# A nanobody against a DUF7683 protein, one variant at a time

A tryptophan on a surface loop is the landmark of this binding site, with a helix bearing arginines on one side and acidic loop residues nearby. The target is a DUF7683 domain-containing protein from Streptomycetaceae, possibly just one domain of it, and the binder is a nanobody. All structures and binding changes here come from a computational model that evaluates predicted interfaces; none is measured.

Target sequence: MSSEDLGAVWVLQGFSKVDDFLRTEFPIGREQIMQLREVITPDADDPWMFDGYDVPIELWPAVDAILQCGPPDPGLDYQTGCYAAD

Starting nanobody: QVQLVESGGGLVQAGGSLRLSCAASGRDEDYLAEGWFRQAPGKEREFVAVVLTDDDMPDYAHSVKGRFTISRDNAKNTVYLQMNSLKPEDTAVYYCAVFALEDFDRFERYWGQGTQVTVSS

Folding the sequences together gives this model.
């Protein structure tokens, strides 16, 4: 790995329904993204889920089975997200 | 602006092989991923192979796994797709793509113009 290459970091983000601020982040591993895309179905041109995708509560049992992230907080709206890290 | 130039397409008999190349030029960027997509007539564009640049981890569409191999040559800023055991259903326009960081949390997709691959039975 070159020191010039950036790494993708995927997260499950919880945003407050009241003020839309980010409240929680749970890490998603590379292998878990490969599993999660079978549940959430990203855009066809985004197989690595670099864009953010809503995680509706109806999918939570499948999402939790993959991520082992625990029960959802009813005060939060959840999305996947991705950012670059050194 | 990034420019992507594909090459290596053509007509080949079923069971044959082709190697596609995609050279990137124009602007130095840190790419998060590089890869290949294809579009057959009347179908949506589909992912073929993508590699994460930080650890060269490839991912393949189920229909091509075991037959196609993606690789990178960083010295030449080029990504390759080795296509073996070609089938008529592999017939498509193949597009090179890169996923680059535009801002801290924004990603852009850049596409080449495409190269035709036709597999005859």
């Amino acid at each position: 790995m070159s020191s010039e290459d950036l790494g993708a970091v995927w997260v499950l983000q919880g945003f407050s329904k009241v003020d839309d601020f980010l409240r929680t982040e749970f890490p998603i591993g590379r292998e878990q993204i490969m599993q999660l895309r079978e549940v959430i179905t990203p855009d066809a041109d985004d197989p690595w889920m670099f864009d953010g995708y809503d995680v509706p509560i109806e999918l939570w049992p499948a999402v939790d089975a993959i991520l082992q992230c625990g029960p959802p907080d009813p005060g939060l709206d959840y999305q996947t997200g991705c950012y670059a890290a050194d | 602006q990034v420019q992507l130039v594909e090459s290596g397409g053509g007509l080949v008999q079923a069971g044959g092989s082709l190697r596609l190349s995609c050279a990137a030029s124009g602007r130095d960027e840190d790419y998060l991923a590089e890869g290949w997509f294809r579009q057959a007539p009347g179908k949506e564009r589909e992912f073929v192979a993508v590699v994460l640049t930080d650890d060269d981890m490839p991912d393949y569409a189920h229909s091509v796994k075991g037959r196609f191999t993606i690789s990178r040559d960083n010295a030449k800023n080029t990504v390759y797709l080795q296509m073996n055991s070609l089938k008529p259903e592999d017939t498509a326009v193949y597009y090179c793509a890169v996923f680059a960081l535009e801002d801290f949390d924004r990603f852009e997709r850049y596409w080449g113009q495409g190269t035709q691959v036709t597999v005859s039975s």

Numbering runs sequentially along each chain, with no antibody scheme applied. At the start, the nanobody's CDR1 lies against target Leu6 and Phe50, CDR2 faces target Arg30 and the tryptophan, Trp48, and CDR3 reaches target Asp45 and Ala84. All mutations are in the binder. Each variant is built on and compared with the template, the best design so far.

## 1. Leucine 32 to methionine, threonine 53 to tyrosine

With these mutations in CDR1 and CDR2, predicted binding is essentially unchanged. Met32 keeps leucine's contacts with target Leu6 and Phe50 and adds Gly7, Ala8 and Ala84. Position 53 stays peripheral, grazing target Glu4 instead of Asp5 and Leu6. Touching more of the target does not guarantee a gain, and the starting design remains the template.

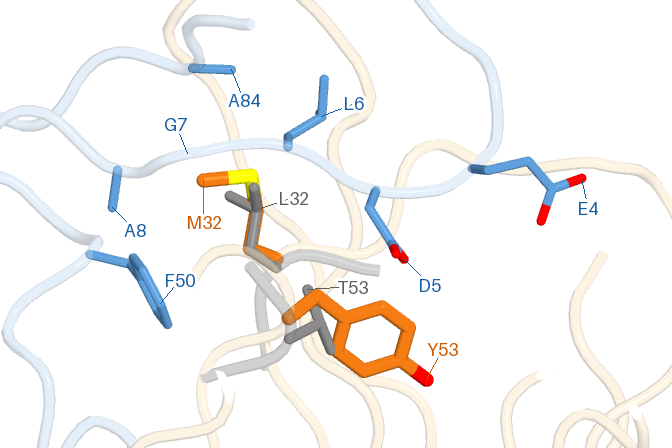
Leucine 32 to methionine and threonine 53 to tyrosine, with old side chains gray, new ones orange, and target residues, including Glu4, Leu6 and Phe50, blue. Dashes in these pictures mark polar contacts in a single prediction; the text counts only contacts that most of the models share.

## 2. Aspartate 54 to alanine, methionine 57 to phenylalanine

This CDR2 pair ranks far better. Ala54 gives up a salt bridge to target Arg30, although binder Asp55 still supplies one. Where Met57 rested only against target Arg30, Phe57 also reaches Met34 and Trp48. Elsewhere, binder Thr53 and Arg72 engage target Asp5, and binder Asp59 gains a hydrogen bond to target Trp48.

An aromatic ring covering nonpolar surface is a plausible cause, but the mutations arrive together and neither can take sole credit. Both enter the template.

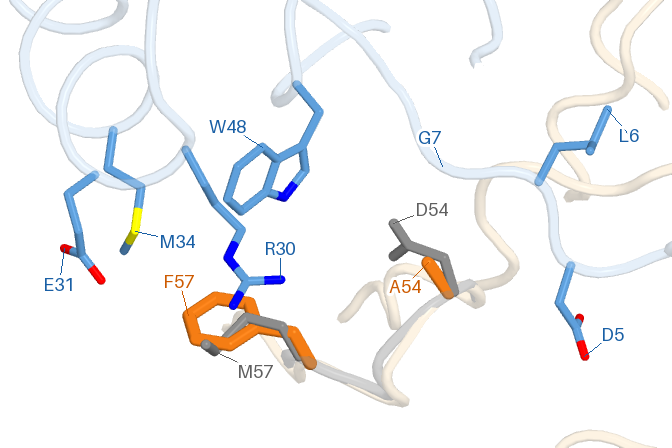
Aspartate 54 to alanine and methionine 57 to phenylalanine, with target Gly7, Arg30, Met34 and Trp48.

## 3. Aspartate 30 to glutamine, aspartate 55 to serine

The calculation disfavors removing these two negative charges. In CDR1, binder Asp30 lay against target Glu4 and Leu6 and hydrogen-bonded to the Glu4 backbone; glutamine only brushes Leu6. In CDR2, Ser55 replaces the salt bridge to target Arg30 with a hydrogen bond. Binder Thr53 and Arg72 also release target Asp5. Either mutation could be responsible, and neither is kept.

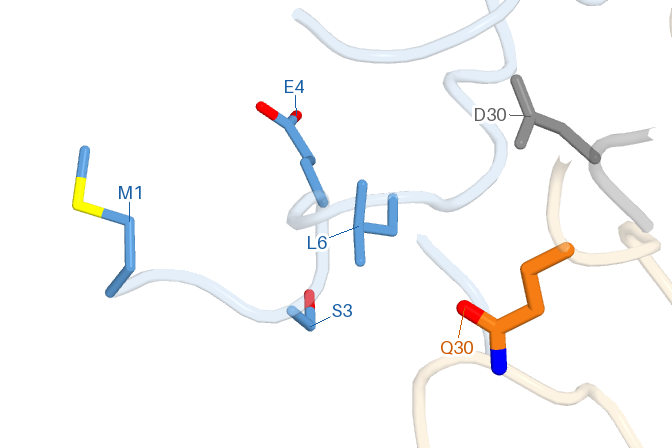
Aspartate 30 to glutamine, beside target Ser3, Glu4 and Leu6.

## 4. Threonine 53 to isoleucine

This CDR2 variant is inferior by the score and is dropped. Threonine sat against target Asp5, whereas isoleucine merely skims Glu4, and the salt bridge from binder Arg72 to Asp5 disappears. A bulkier side chain that branches close to the backbone may fit poorly beside this acidic loop.

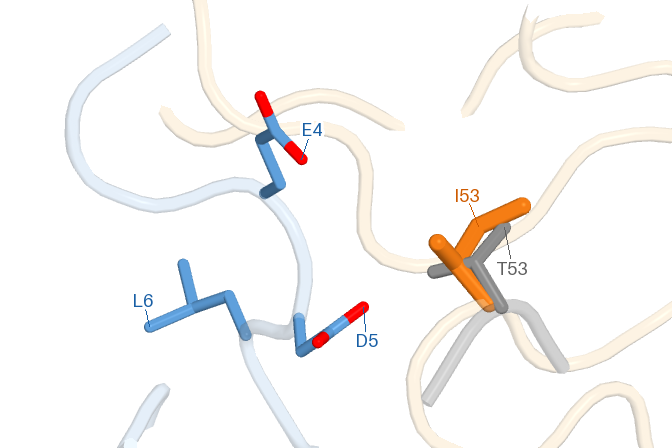
Threonine 53 to isoleucine, near target Glu4, Asp5 and Leu6.

## 5. Leucine 52 to isoleucine, phenylalanine 107 to tyrosine

Together these mutations are predicted to destabilize the complex greatly, so the template stands. Leu52 in CDR2 contacted target Arg30 and Trp48, and Phe107 in CDR3 contacted target Phe50 and Cys82. The model cannot place the variant reliably, leaving no new contacts to interpret. Shifted branching or an added hydroxyl might disrupt close packing, but the two cannot be separated.

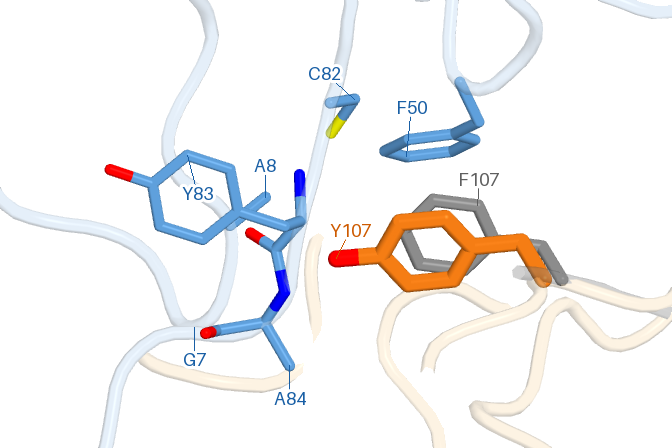
Phenylalanine 107 to tyrosine, with target Phe50, Cys82 and Tyr83.

## 6. Phenylalanine 104 to lysine

This CDR3 mutation ranks about level with the template and is not adopted. The ring's contact with target Tyr83 goes, while the backbone-to-backbone hydrogen bond with target Ala84 survives. The aromatic contact appears to contribute little.

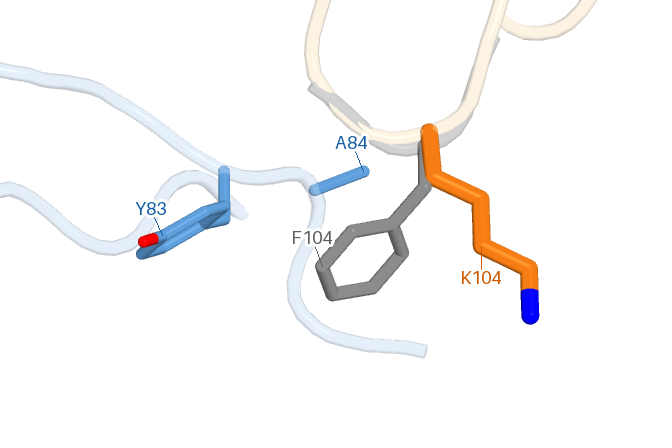
Phenylalanine 104 to lysine, beside target Tyr83 and Ala84.

## 7. Phenylalanine 57 to isoleucine, arginine 109 to serine

Predicted binding is reduced for this pair. Ile57 still meets target Arg30 but no longer reaches Met34 or Trp48. In CDR3, Arg109 formed salt bridges with target Asp45 and Asp51 and a hydrogen bond to the Asp45 backbone; short, neutral serine makes no lasting contact. Lost nonpolar coverage and lost charge pairing are both credible causes. The template keeps Phe57 and Arg109.

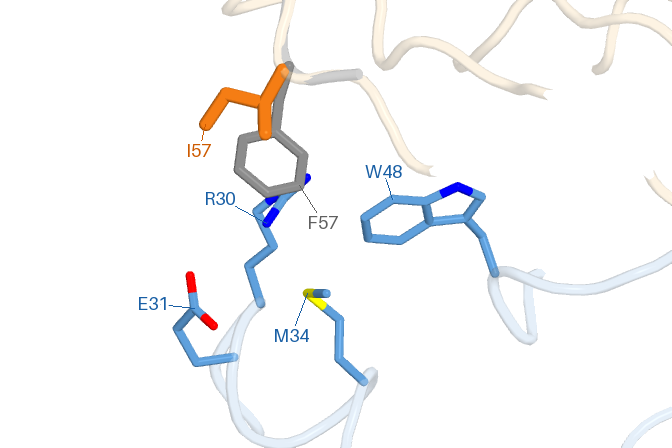
Phenylalanine 57 to isoleucine, with target Arg30, Met34 and Trp48.

## 8. Aspartate 55 to lysine

Reversing this CDR2 charge is strongly disfavored by the calculation. Aspartate paired with target Arg30, and the lysine variant yields no dependable model of the complex. A likely reason is that attraction gives way to repulsion between positive groups. Asp55 stays.

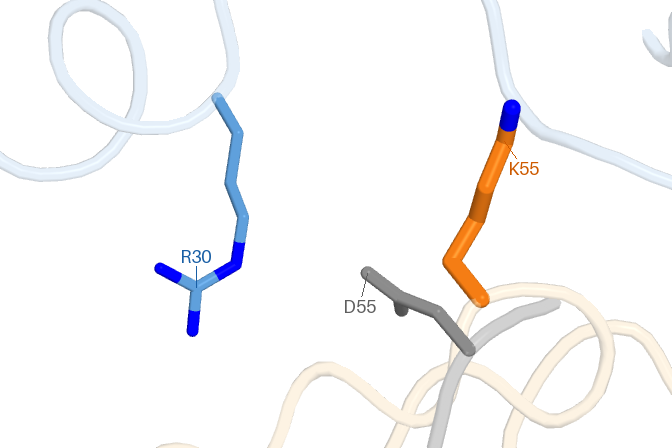
Aspartate 55 to lysine, with target Arg30.

## 9. Phenylalanine 104 to leucine

Leucine leaves predicted binding about the same and is not carried forward. It holds neither the contact with target Tyr83 nor the backbone hydrogen bond to Ala84 steadily. Taken with variant 6, this suggests that the interface depends little on binder position 104.

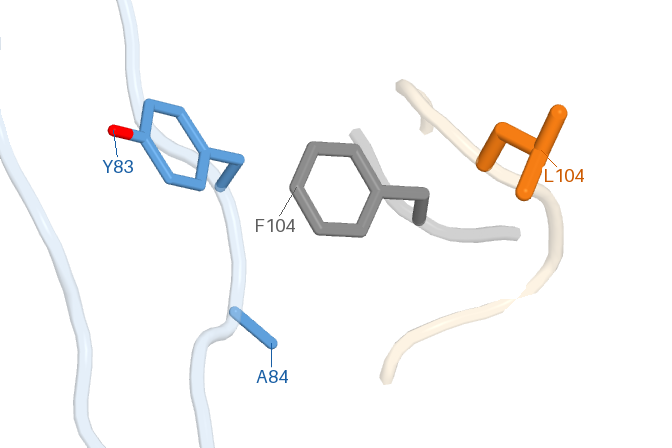
Phenylalanine 104 to leucine, near target Tyr83 and Ala84.

## 10. Leucine 101 to phenylalanine, phenylalanine 107 to histidine

This CDR3 pair is superior by the score and becomes the template. Leu101 touched target Ala84, and the larger Phe101 spans both Ala84 and Leu6. His107 makes only light contact with target Phe50 and Cys82, where phenylalanine sat closely. Meanwhile, binder Arg27 gains a salt bridge to target Asp5, and binder Tyr31 forms a backbone hydrogen bond with target Leu6.

The benefit may come from a better hold on the target's N-terminal segment, though each mutation's share is unknown.

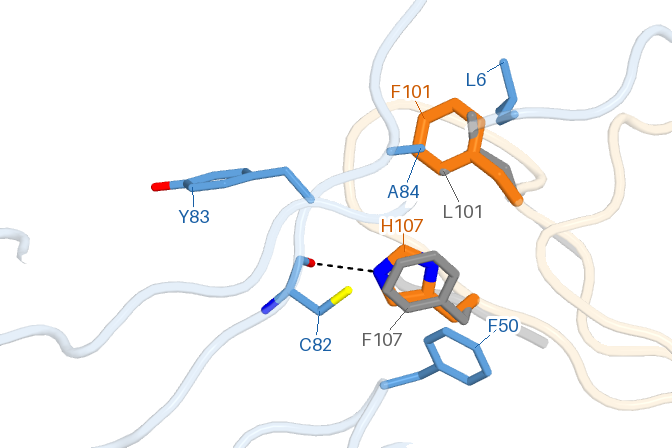
Leucine 101 to phenylalanine and phenylalanine 107 to histidine, with target Leu6, Phe50, Cys82 and Ala84.

## 11. Aspartate 28 to lysine, phenylalanine 57 to glutamate

The variant ranks far worse and is discarded. Position 28 in CDR1 has no stable target contact before or after, yet its neighbors Arg27 and Asp30 lose their hold on target Asp5 and Glu4. Glu57 gains a salt bridge to target Arg30 but abandons Met34 and Trp48, as isoleucine did. The new ion pair may be a poor exchange for nonpolar coverage, although disturbance of CDR1 could also explain the drop.

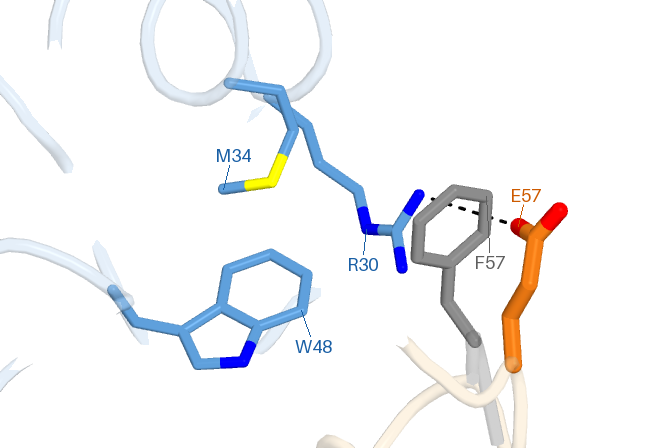
Phenylalanine 57 to glutamate, with target Arg30, Met34 and Trp48.

## 12. Leucine 32 to valine, threonine 53 to methionine

The calculation has no real preference between this variant and the template, which stays. Val32 retains target Ala8 and Phe50 but loses Leu6 and Ala84. Met53 preserves threonine's contact with target Asp5, perhaps because it is more flexible than isoleucine. Backbone hydrogen bonds gained with target Glu4 and Ala84 may offset the lost packing.

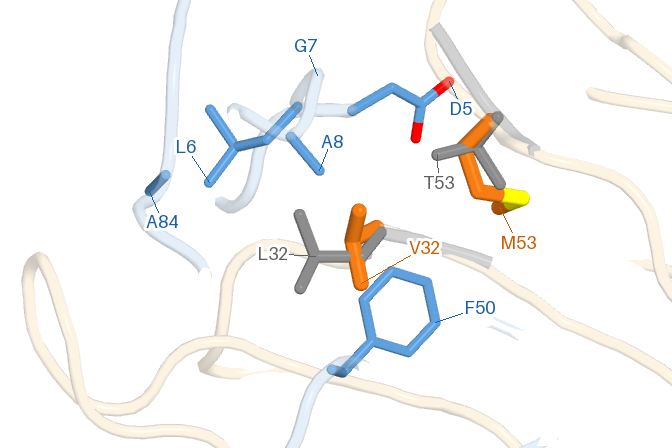
Leucine 32 to valine and threonine 53 to methionine, with target Asp5, Leu6, Ala8 and Phe50.

## 13. Aspartate 55 to threonine

Predicted binding is sharply reduced by this single mutation. Neutral threonine hardly reaches target Arg30, so the salt bridge is gone, and CDR1 contacts with target Glu4 and Asp5 go too. Serine, lysine and threonine have each appeared here in a poorer variant, suggesting that the negative charge itself matters. The template retains Asp55.

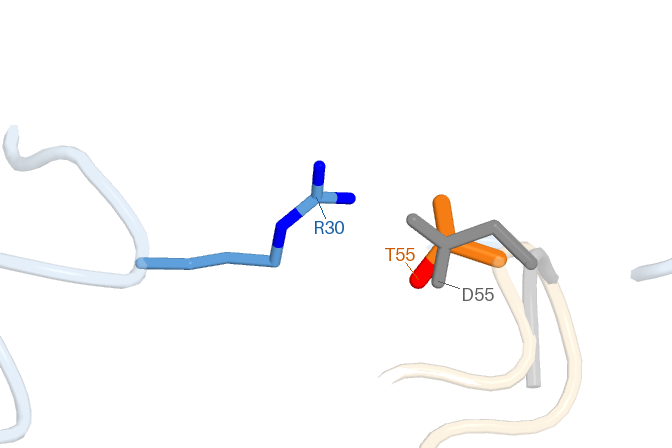
Aspartate 55 to threonine, beside target Arg30.

## 14. Aspartate 59 to leucine

This CDR2 mutation is predicted to stabilize the complex and joins the template. Aspartate made a salt bridge with target Arg37 and a hydrogen bond with Trp48. Leucine forfeits both but nestles among target Met34, Arg37, Pro47 and Trp48. Binder Phe47 and Val50 also gain contacts with target Arg37 and Pro47, respectively.

Burying a carboxylate means stripping away its water, a cost that polar bonds do not always repay. This largely nonpolar patch probably suits leucine for that reason.

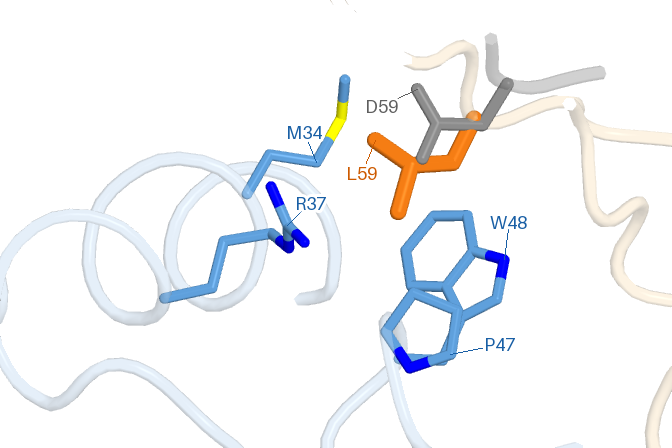
Aspartate 59 to leucine, among target Met34, Arg37, Pro47 and Trp48.

## 15. Alanine 54 to serine, leucine 59 to glutamine

These polar replacements rank worse, and neither is retained. Ser54, like alanine, only grazes the target near Leu6 and Gly7. Gln59 keeps most of leucine's neighbors and adds hydrogen bonds to target Arg37 and the Pro47 backbone. The outcome fits a preference for a nonpolar residue at 59, although a cost from serine cannot be excluded.

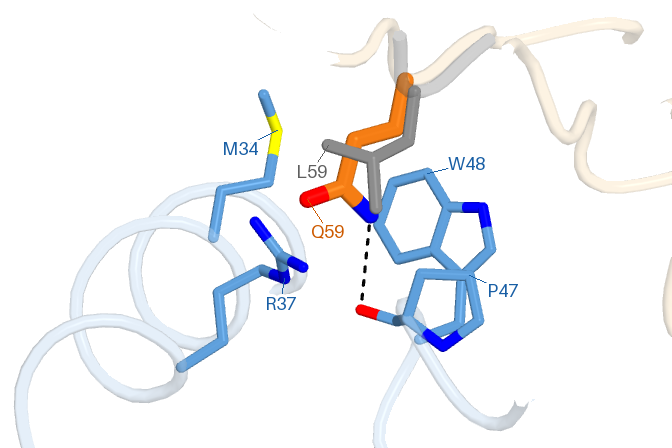
Leucine 59 to glutamine, among target Met34, Arg37, Pro47 and Trp48.

## 16. Leucine 32 to tryptophan

This CDR1 variant is far inferior by the score and is set aside. Leucine sat among target Leu6, Ala8, Phe50 and Ala84; with tryptophan, the model finds no trustworthy arrangement. Since methionine and valine were tolerated in paired mutations, the rigid double ring is probably too large for the space.

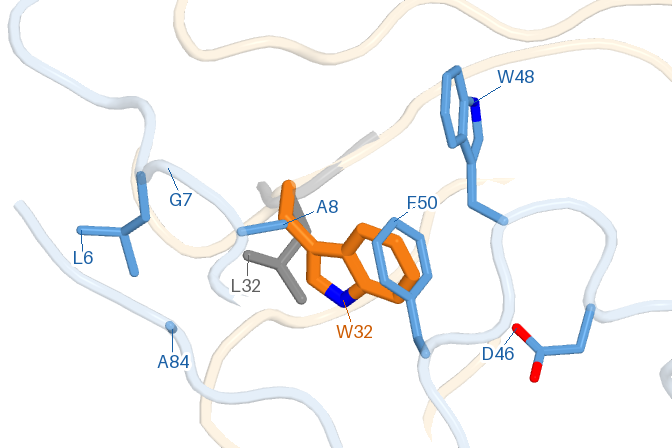
Leucine 32 to tryptophan, overlaid on the template's pose, with target Leu6, Ala8, Phe50 and Ala84.

## The final design and what the target wants

The best design overall is variant 14, which ranks far better than the start and has a confidently predicted interface. It carries Ala54, Phe57, Leu59, Phe101 and His107.

Final nanobody: QVQLVESGGGLVQAGGSLRLSCAASGRDEDYLAEGWFRQAPGKEREFVAVVLTADDFPLYAHSVKGRFTISRDNAKNTVYLQMNSLKPEDTAVYYCAVFAFEDFDRHERYWGQGTQVTVSS

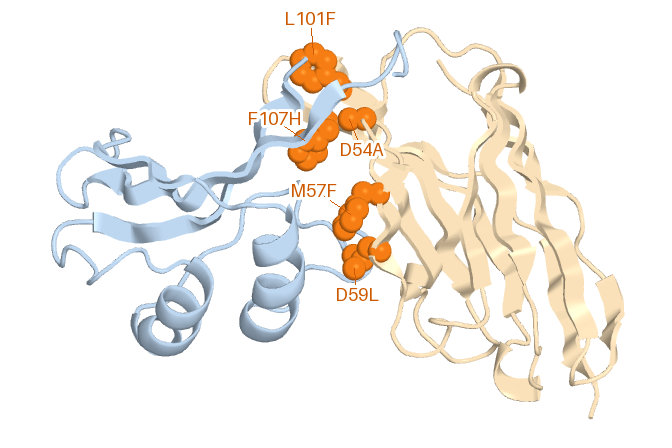
The whole final complex, with the target pale blue, the binder pale orange, and side chains that differ from the start as orange spheres.

The predictions favor nonpolar coverage around target Trp48 and Met34, supplied by an aromatic ring at binder position 57 and leucines at 52 and 59. Around target Leu6, Phe50 and Ala84, they favor a medium-sized hydrophobic residue at binder position 32, and Phe101 in combination with His107.

Charge is favored at particular places. Binder Asp55 opposite target Arg30 has the clearest support. Binder Arg109 against target Asp45 and Asp51, and binder Arg27 and Arg72 near target Asp5, also look useful, though none is tested alone. Binder position 104 is permissive.

The calculations argue against removing the negative charge at 55, placing tryptophan at 32 or isoleucine at 53, or combining Ile52 with Tyr107. They also disfavor the variants with polar side chains at 57 or 59, even when these offer an extra hydrogen bond or salt bridge.